Researcher: The target is a protein-disulfide reductase from an animal, possibly just one domain of it. Where does our antibody Fv sit?

Modeller: On a mostly helical surface with adjoining loops. Every structure and binding change here is a computational prediction, not an observation.

Researcher: Here are the sequences, numbered sequentially along each chain.

Target: MVVELIKGKKFLTQKGEQIAAEKVLKDHKIICFYFSAHWCPPCRGFTPVLKDFYQEVGNEGDIAIIFVSSDRDEEQCKSYFNEHGDYLCLPYAERALKQKLSEKFEVKGIPTLVVCRSDGKLVTKQGRAEVMSKEPRALKREWLS

Starting Fv: VH: EVQLVESGGGLVQPKGSLKLSCAASGFKFDIFDMNWVRQAPGKGLEWVARIQNKKFNYVTYYADSVKDRFTISRDDSQSMLYLQMNNLKTEDTAMYYCVRHIKRYWGQGTSVTVSS VL: DIQMTQSPASLSASVGETVTITCRASGNILVLVAWFQQKQGKSPQLLVYNAKTLRDGVPSRFSGSGSGTQYSLKINSLQPEDFGSYYCQHYYTTPYTFGGGTKLEIK

A model of the two together, with the target as the first chain:
């Protein structure tokens, strides 16, 4: 279960503040893992769309997004994260957790958006395609159903 | 139901001032960025200004045509968006729309006429 | 600043025809483009965003396409209610400029 993988971990806000994974799970109904890197051209095309989605329905209290970087170093990760929406980032040092999440969800390429409920139930591995093609509020309702 | 109701428009002389308001209801106003868009009579749409929500520190952005003359502001406790318009010019004559976020919800507009 | 060049400025067509309106951005806007319909005396209404996503309630005869700097709105099998003005807008970076508009009139 993804909940067990992230237990005891912390995520970073855009301001660099740490938030415990347990608090994120408590405060949100949907937890998304966004696998991405700045060196990846399709990622640079999708990140702005995900930001738009999140601005429409994001932190209404239901959805958290955690950027999981495949950038080559921490500086590139932080620089790229500045271009993202007002959501969370897995600290770059968590390379082992990034690998475990990639393996658990069988992430074969980037960009990938994996959508889970806060209890750990997988909703979809096709979150990128859904965000690209569906109305944000309708998609949020689908993810919650 | 999301509602945006603009007010405060009217006739004003060049170099005058006017303050527009937008009353929001039916949603949590404080978590949305807000915009003003205008349309001169018989003309197209022009984005005017944007103010981000508190989470983004209320950062503001302006079109060059209004920069230093217009001020966008908000009062989250009253669910109100404002546009203070100073040193008005005849080219500011337009219908002014309040827009939630960027594009999805528009008010019906308030008319501003700048004429001597 | 990124400018949106919309064409044509006006278009006459008959009910049942298919029309295409185009917008060219002066720089890459990464699919962050919306299309609006405005009927006489009314506020603009969002039809399509992120280049090709239809807003809920918009008929499937509307479709958006494009990438990079070139974007289009296509209306298949025009209906009487489709006549009016159409605008594109990018929202990649401020200023969020609009195209000049297209007035779609009945032939």
């Amino acid at each position: 279960m993804v909940v067990e993988l992230i237990k005891g971990k912390k995520f970073l806000t855009q301001k660099g503040e740490q938030i415990a994974a347990e608090k994120v799970l408590k405060d949100h109904k949907i937890i998304c893992f966004y696998f991405s890197a700045h060196w990846c051209p399709p990622c640079r095309g999708f990140t702005p769309v995900l930001k738009d989605f999140y601005q429409e329905v994001g932190n209404e209290g239901d959805i958290a997004i955690i950027f999981v970087s495949s950038d080559r170093d921490e500086e590139q990760c932080k620089s790229y994260f500045n271009e993202h929406g007002d959501y969370l980032c897995l600290p770059y040092a968590e390379r082992a957790l990034k690998q475990k999440l990639s393996e658990k969800f069988e992430v074969k390429g980037i960009p990938t958006l994996v959508v889970c409920r806060s209890d750990g139930k997988l909703v979809t591995k096709q979150g990128r395609a859904e965000v690209m093609s569906k109305e944000p509020r309708a998609l949020k309702r689908e993810w919650l159903s | 139901e999301v509602q945006l109701v603009e007010s405060g428009g009217g006739l004003v002389q060049p170099k005058g001032s006017l303050k527009l308001s937008c009353a929001a209801s039916g949603f949590k106003f404080d978590i949305f960025d807000m915009n003003w868009v205008r349309q001169a009579p018989g003309k197209g749409l022009e984005w005017v200004a944007r103010i981000q929500n508190k989470k983004f520190n209320y950062v503001t952005y302006y079109a060059d045509s209004v920069k230093d003359r217009f001020t966008i502001s908000r009062d989250d406790s009253q669910s109100m968006l404002y546009l203070q318009m100073n040193n008005l010019k005849t080219e500011d004559t337009a219908m002014y729309y309040c827009v939630r976020h960027i594009k999805r919800y528009w008010g019906q507009g308030t008319s501003v006429t700048v004429s001597s | 600043d990124i400018q949106m060049t919309q064409s044509p400025a006006s278009l006459s067509a008959s009910v049942g025809e298919t029309v295409t309106i185009t917008c060219r951005a002066s720089g890459n806007i990464l699919v962050l483009v919306a299309w609006f319909q405005q009927k006489q005396g009314k506020s603009p209404q969002l039809l399509v965003y992120n280049a090709k996503t239809l807003r809920d309630g918009v008929p499937s005869r509307f479709s958006g396409s494009g990438s990079g700097t070139q974007y289009s709105l296509k209306i298949n099998s025009l209906q009487p209610e489709d006549f009016g003005s159409y605008y594109c807008q990018h929202y990649y970076t401020t200023p969020y400029t609009f195209g000049g508009g297209t007035k779609l009139e009945i032939k």

The first trial swaps heavy-chain H101Y in CDR-H3 and light-chain D56F in CDR-L2. Is that a better binder than the starting design, our reference?

Modeller: No, it is predicted to be poorer. H101 rests against target Q55, and D56 against target E135. The variant has no reliable pose, so contacts cannot explain the decline.

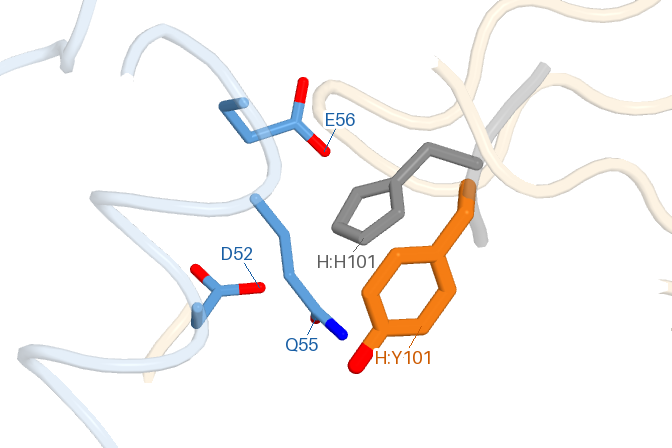
Heavy-chain H101Y overlaid on the earlier pose near target D52, Q55 and E56, with the old side chain gray, the new orange and target residues blue. Dashes in these pictures mark polar contacts in a single prediction; the description keeps to bonds found in a majority of the models.

Researcher: Up, down or flat after heavy-chain F56Y in CDR-H2 and H101N?

Modeller: Predicted binding is sharply up, and this becomes the reference. F56 has no lasting contact, whereas tyrosine lies against target K51 and hydrogen-bonds to the H84 backbone. N101 hydrogen-bonds to target Q55, where histidine only packs. Light-chain L30 also gains target R44. The added polar pairings plausibly help, though neither swap is isolated.

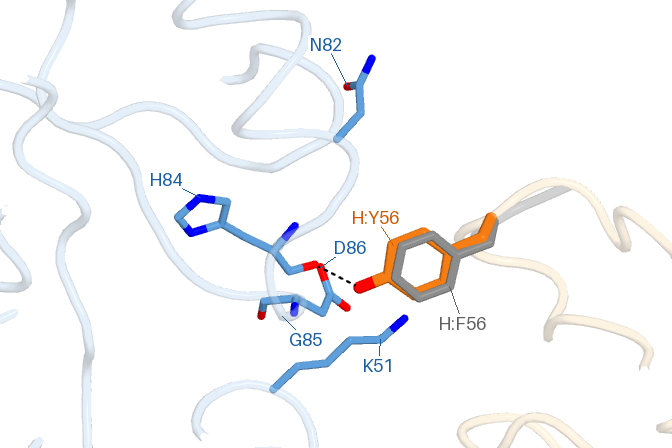
Heavy-chain F56Y near target K51 and H84, with the old binder overlaid on the new pose.

Researcher: Are heavy-chain N53Y in CDR-H2 and light-chain L30A in CDR-L1 likely to reinforce the interaction?

Modeller: No, they are predicted to undermine it. N53 only grazes target Q55, while tyrosine hydrogen-bonds to N59. Alanine trades leucine's packing on target P41, R44 and G45 for P48. The pose shifts and heavy-chain I31 and F32 lose Q55, which may outweigh the new contacts.

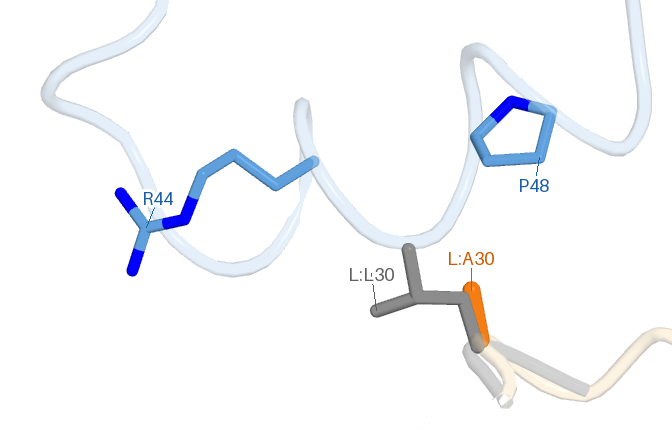
Light-chain L30A near target R44 and P48, with the old binder overlaid on the new pose.

Researcher: Could heavy-chain N53G with light-chain D56E give a tighter hold?

Modeller: No, the modelled hold stays similar, so the reference stands. Glycine gives up only a marginal contact, and glutamate keeps aspartate's packing and backbone hydrogen bond with target E135. Gains and losses elsewhere appear to cancel.

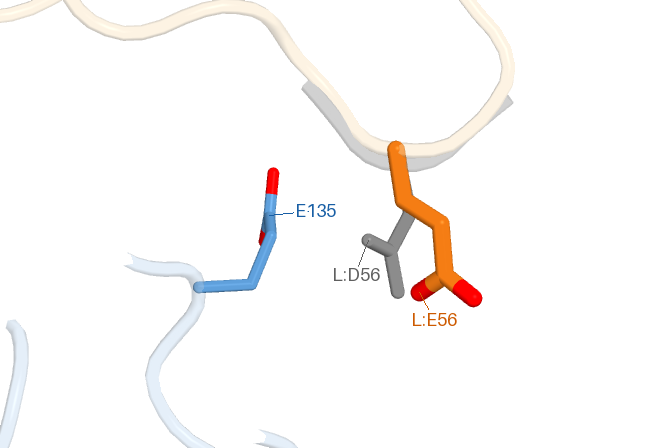
Light-chain D56E beside target E135.

Researcher: Better, worse or tie for heavy-chain Y56W with K103A in CDR-H3?

Modeller: Worse, by prediction. Tryptophan spreads across target Q14, K51, N82 and H84 but lacks tyrosine's hydrogen bond. Alanine forfeits lysine's salt bridge to target D52. Broader packing apparently cannot replace those polar links.

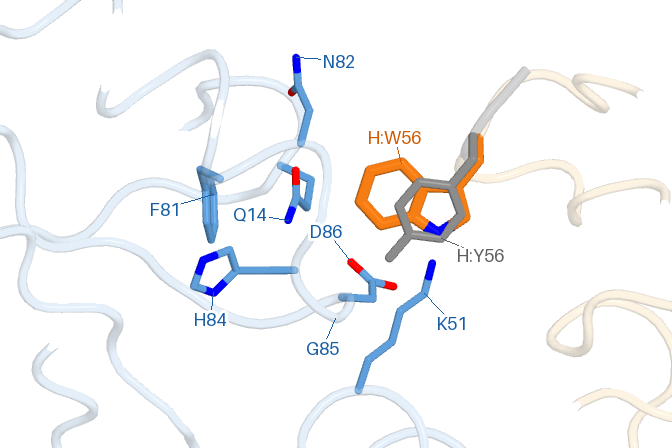
Heavy-chain Y56W among target Q14, K51, N82 and H84.

Researcher: Does heavy-chain N101Q with light-chain Y49N, in the framework, make a better binder?

Modeller: No, a far poorer one is predicted. In the reference, N101 hydrogen-bonds to target Q55, and Y49 both packs against and hydrogen-bonds to E135. A longer amide or a missing ring could disrupt these, but no dependable pose emerges to show it.

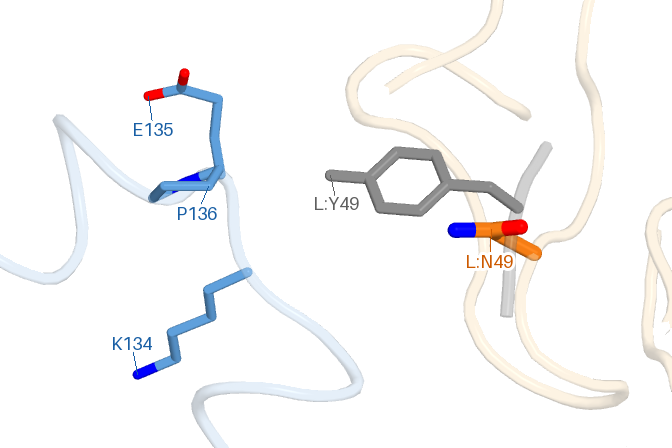
Light-chain Y49N near target K134, E135 and P136.

Researcher: Which way does binding move with light-chain L32T in CDR-L1 and L54I in CDR-L2?

Modeller: Steeply down in the prediction. L32 covers target G45 and P48, while the shorter, more polar threonine makes no consistent contact. Position 54 just brushes target E135 either way, so the lost hydrophobic packing is the likelier cause.

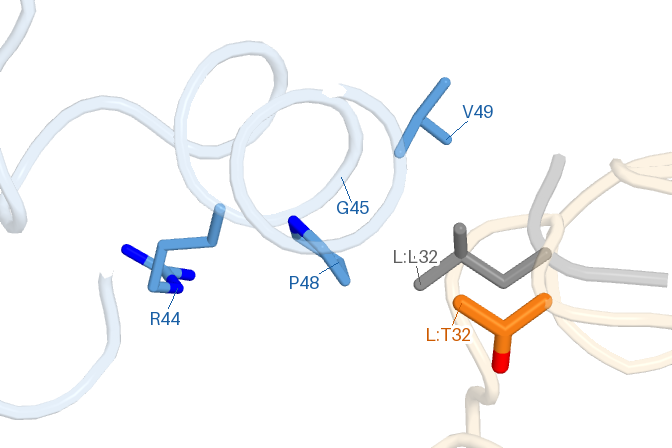
Light-chain L32T near target G45 and P48.

Researcher: Should heavy-chain N53S with light-chain T53H, in CDR-L2, strengthen the interaction?

Modeller: No, it is expected to weaken. Serine loses a faint contact with target Q55. T53 hydrogen-bonds to the target's M132 backbone and touches S133 and K134, whereas histidine only packs against M132 and S133. Its bulk may disturb other contacts, since light-chain Y49 loses its hydrogen bond to target E135 and L32 leaves P48.

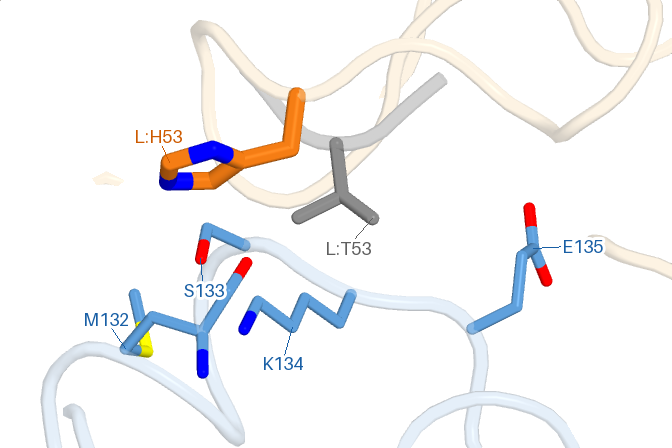
Light-chain T53H beside target M132, S133 and K134.

Researcher: Might heavy-chain R104Y in CDR-H3 and light-chain L30D tighten the hold?

Modeller: No, the predicted hold is far looser. R104 forms salt bridges with target D52 and E56, and L30 packs along P41, R44 and G45. Removing the positive charge or charging that hydrophobic contact could each hurt, but the variant's pose is too uncertain to tell.

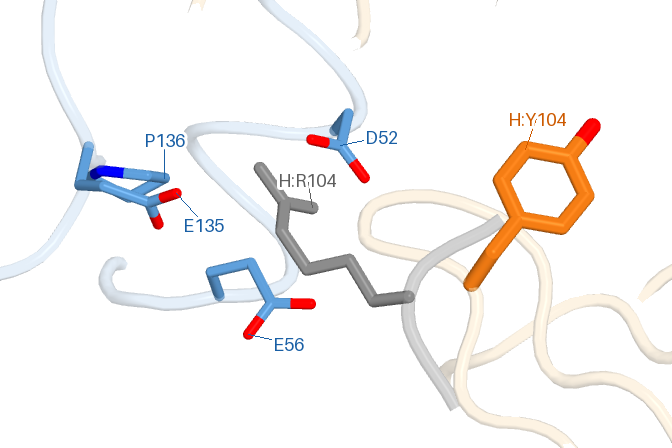
Heavy-chain R104Y overlaid on the earlier pose near target D52, E56, E135 and P136.

Researcher: How would you tag heavy-chain R100G, in CDR-H3, with light-chain T53V?

Modeller: Much worse, as computed. Glycine cannot make arginine's salt bridge to target E56, and valine lacks a hydroxyl for the M132 backbone. Without a trustworthy pose, the cause stays open.

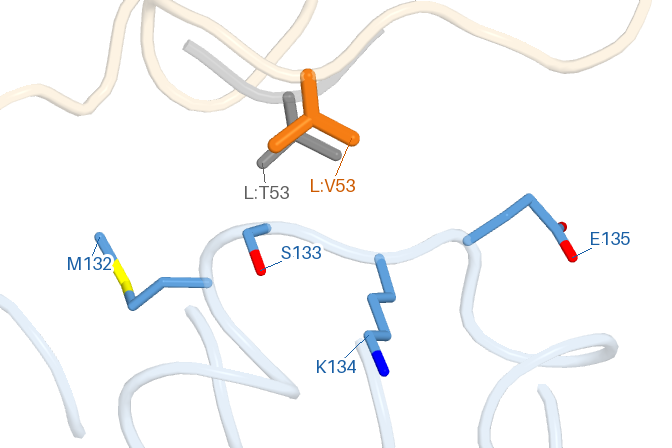
Light-chain T53V near target M132, S133 and K134.

Researcher: Is the binder better with heavy-chain I31N in CDR-H1 and light-chain N50Y in CDR-L2?

Modeller: No, it is modelled as far poorer. Position 31 keeps touching target N59 but loses its backbone hydrogen bond to Q55. Tyrosine retains asparagine's contact with target V49, adds M132 and hydrogen-bonds to D52. These contacts do not readily explain so large a drop.

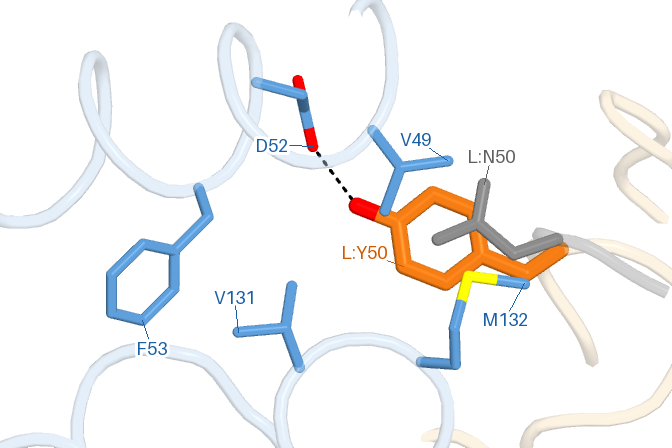
Light-chain N50Y among target V49, D52 and M132.

Researcher: Up, down or flat for heavy-chain F32I, in CDR-H1, with R100G?

Modeller: Far down, in the model. Isoleucine still packs against target Q55, but the R100 salt bridge to E56 disappears, and heavy-chain N101 switches from Q55 to E56. Both variants carrying R100G fall heavily, which suggests the arginine matters, although it never changes alone.

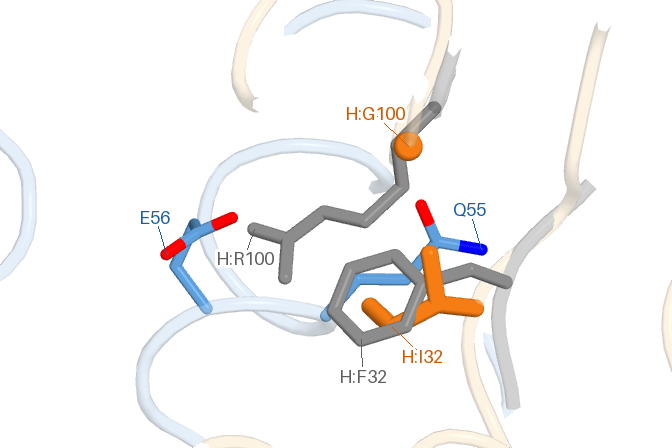
Heavy-chain F32I and R100G beside target Q55 and E56.

Researcher: Are heavy-chain D33E in CDR-H1 and light-chain T53A likely to reinforce the interaction?

Modeller: Yes, reinforcement is predicted, and this becomes the reference. The longer glutamate keeps the salt bridge to target K51 and adds a hydrogen bond to Q55. Alanine touches only S133, but light-chain N50 takes over the hydrogen bond to the M132 backbone, so threonine's hydroxyl seems dispensable here. Heavy-chain R104 also trades target E56 for E135. Either swap could drive the gain.

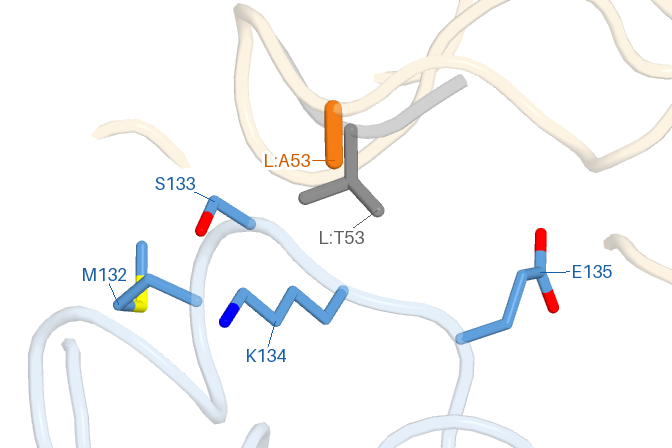
Light-chain T53A beside target M132 and S133.

Researcher: Could heavy-chain Y56H with N101R give a firmer hold?

Modeller: No, a much looser one is expected. Histidine hydrogen-bonds to target K51 but loses the H84 backbone. Arginine replaces asparagine's hydrogen bonds to target D52 and Q55 with a salt bridge to D52, while heavy-chain K103 loses its own, perhaps through competition. Heavy-chain E33 also lets go of Q55.

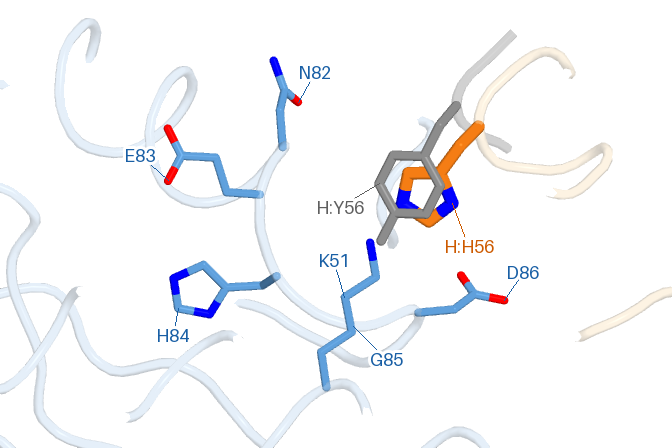
Heavy-chain Y56H near target K51 and H84.

Researcher: Which design is best overall?

Modeller: The one carrying heavy-chain D33E, F56Y and H101N with light-chain T53A. It is predicted to bind far better than the start, with a confidently modelled interface.

Final Fv: VH: EVQLVESGGGLVQPKGSLKLSCAASGFKFDIFEMNWVRQAPGKGLEWVARIQNKKYNYVTYYADSVKDRFTISRDDSQSMLYLQMNNLKTEDTAMYYCVRNIKRYWGQGTSVTVSS VL: DIQMTQSPASLSASVGETVTITCRASGNILVLVAWFQQKQGKSPQLLVYNAKALRDGVPSRFSGSGSGTQYSLKINSLQPEDFGSYYCQHYYTTPYTFGGGTKLEIK

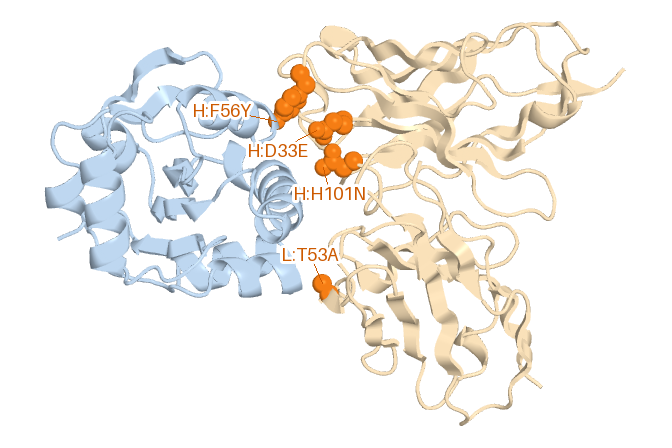
The final complex, with the target pale blue, the binder pale orange and the changed side chains as orange spheres.

Researcher: What does this target want from a binder?

Modeller: The predictions favor positive heavy-chain residues at 100, 103 and 104, facing target D52, E56 and E135. Around target K51 and Q55, they favor heavy-chain glutamate at 33, a compact asparagine at 101 and tyrosine at 56, which reaches the H84 backbone. On the light chain, they favor leucines at 30 and 32 against the P41 to G45 stretch, Y49 against E135, and N50 with a small A53 beside M132 and S133.

They disfavor removing those positive charges, shortening the leucines, or enlarging heavy-chain 101 or light-chain 50 and 53. Because the swaps come in pairs, each single-position preference remains an inference.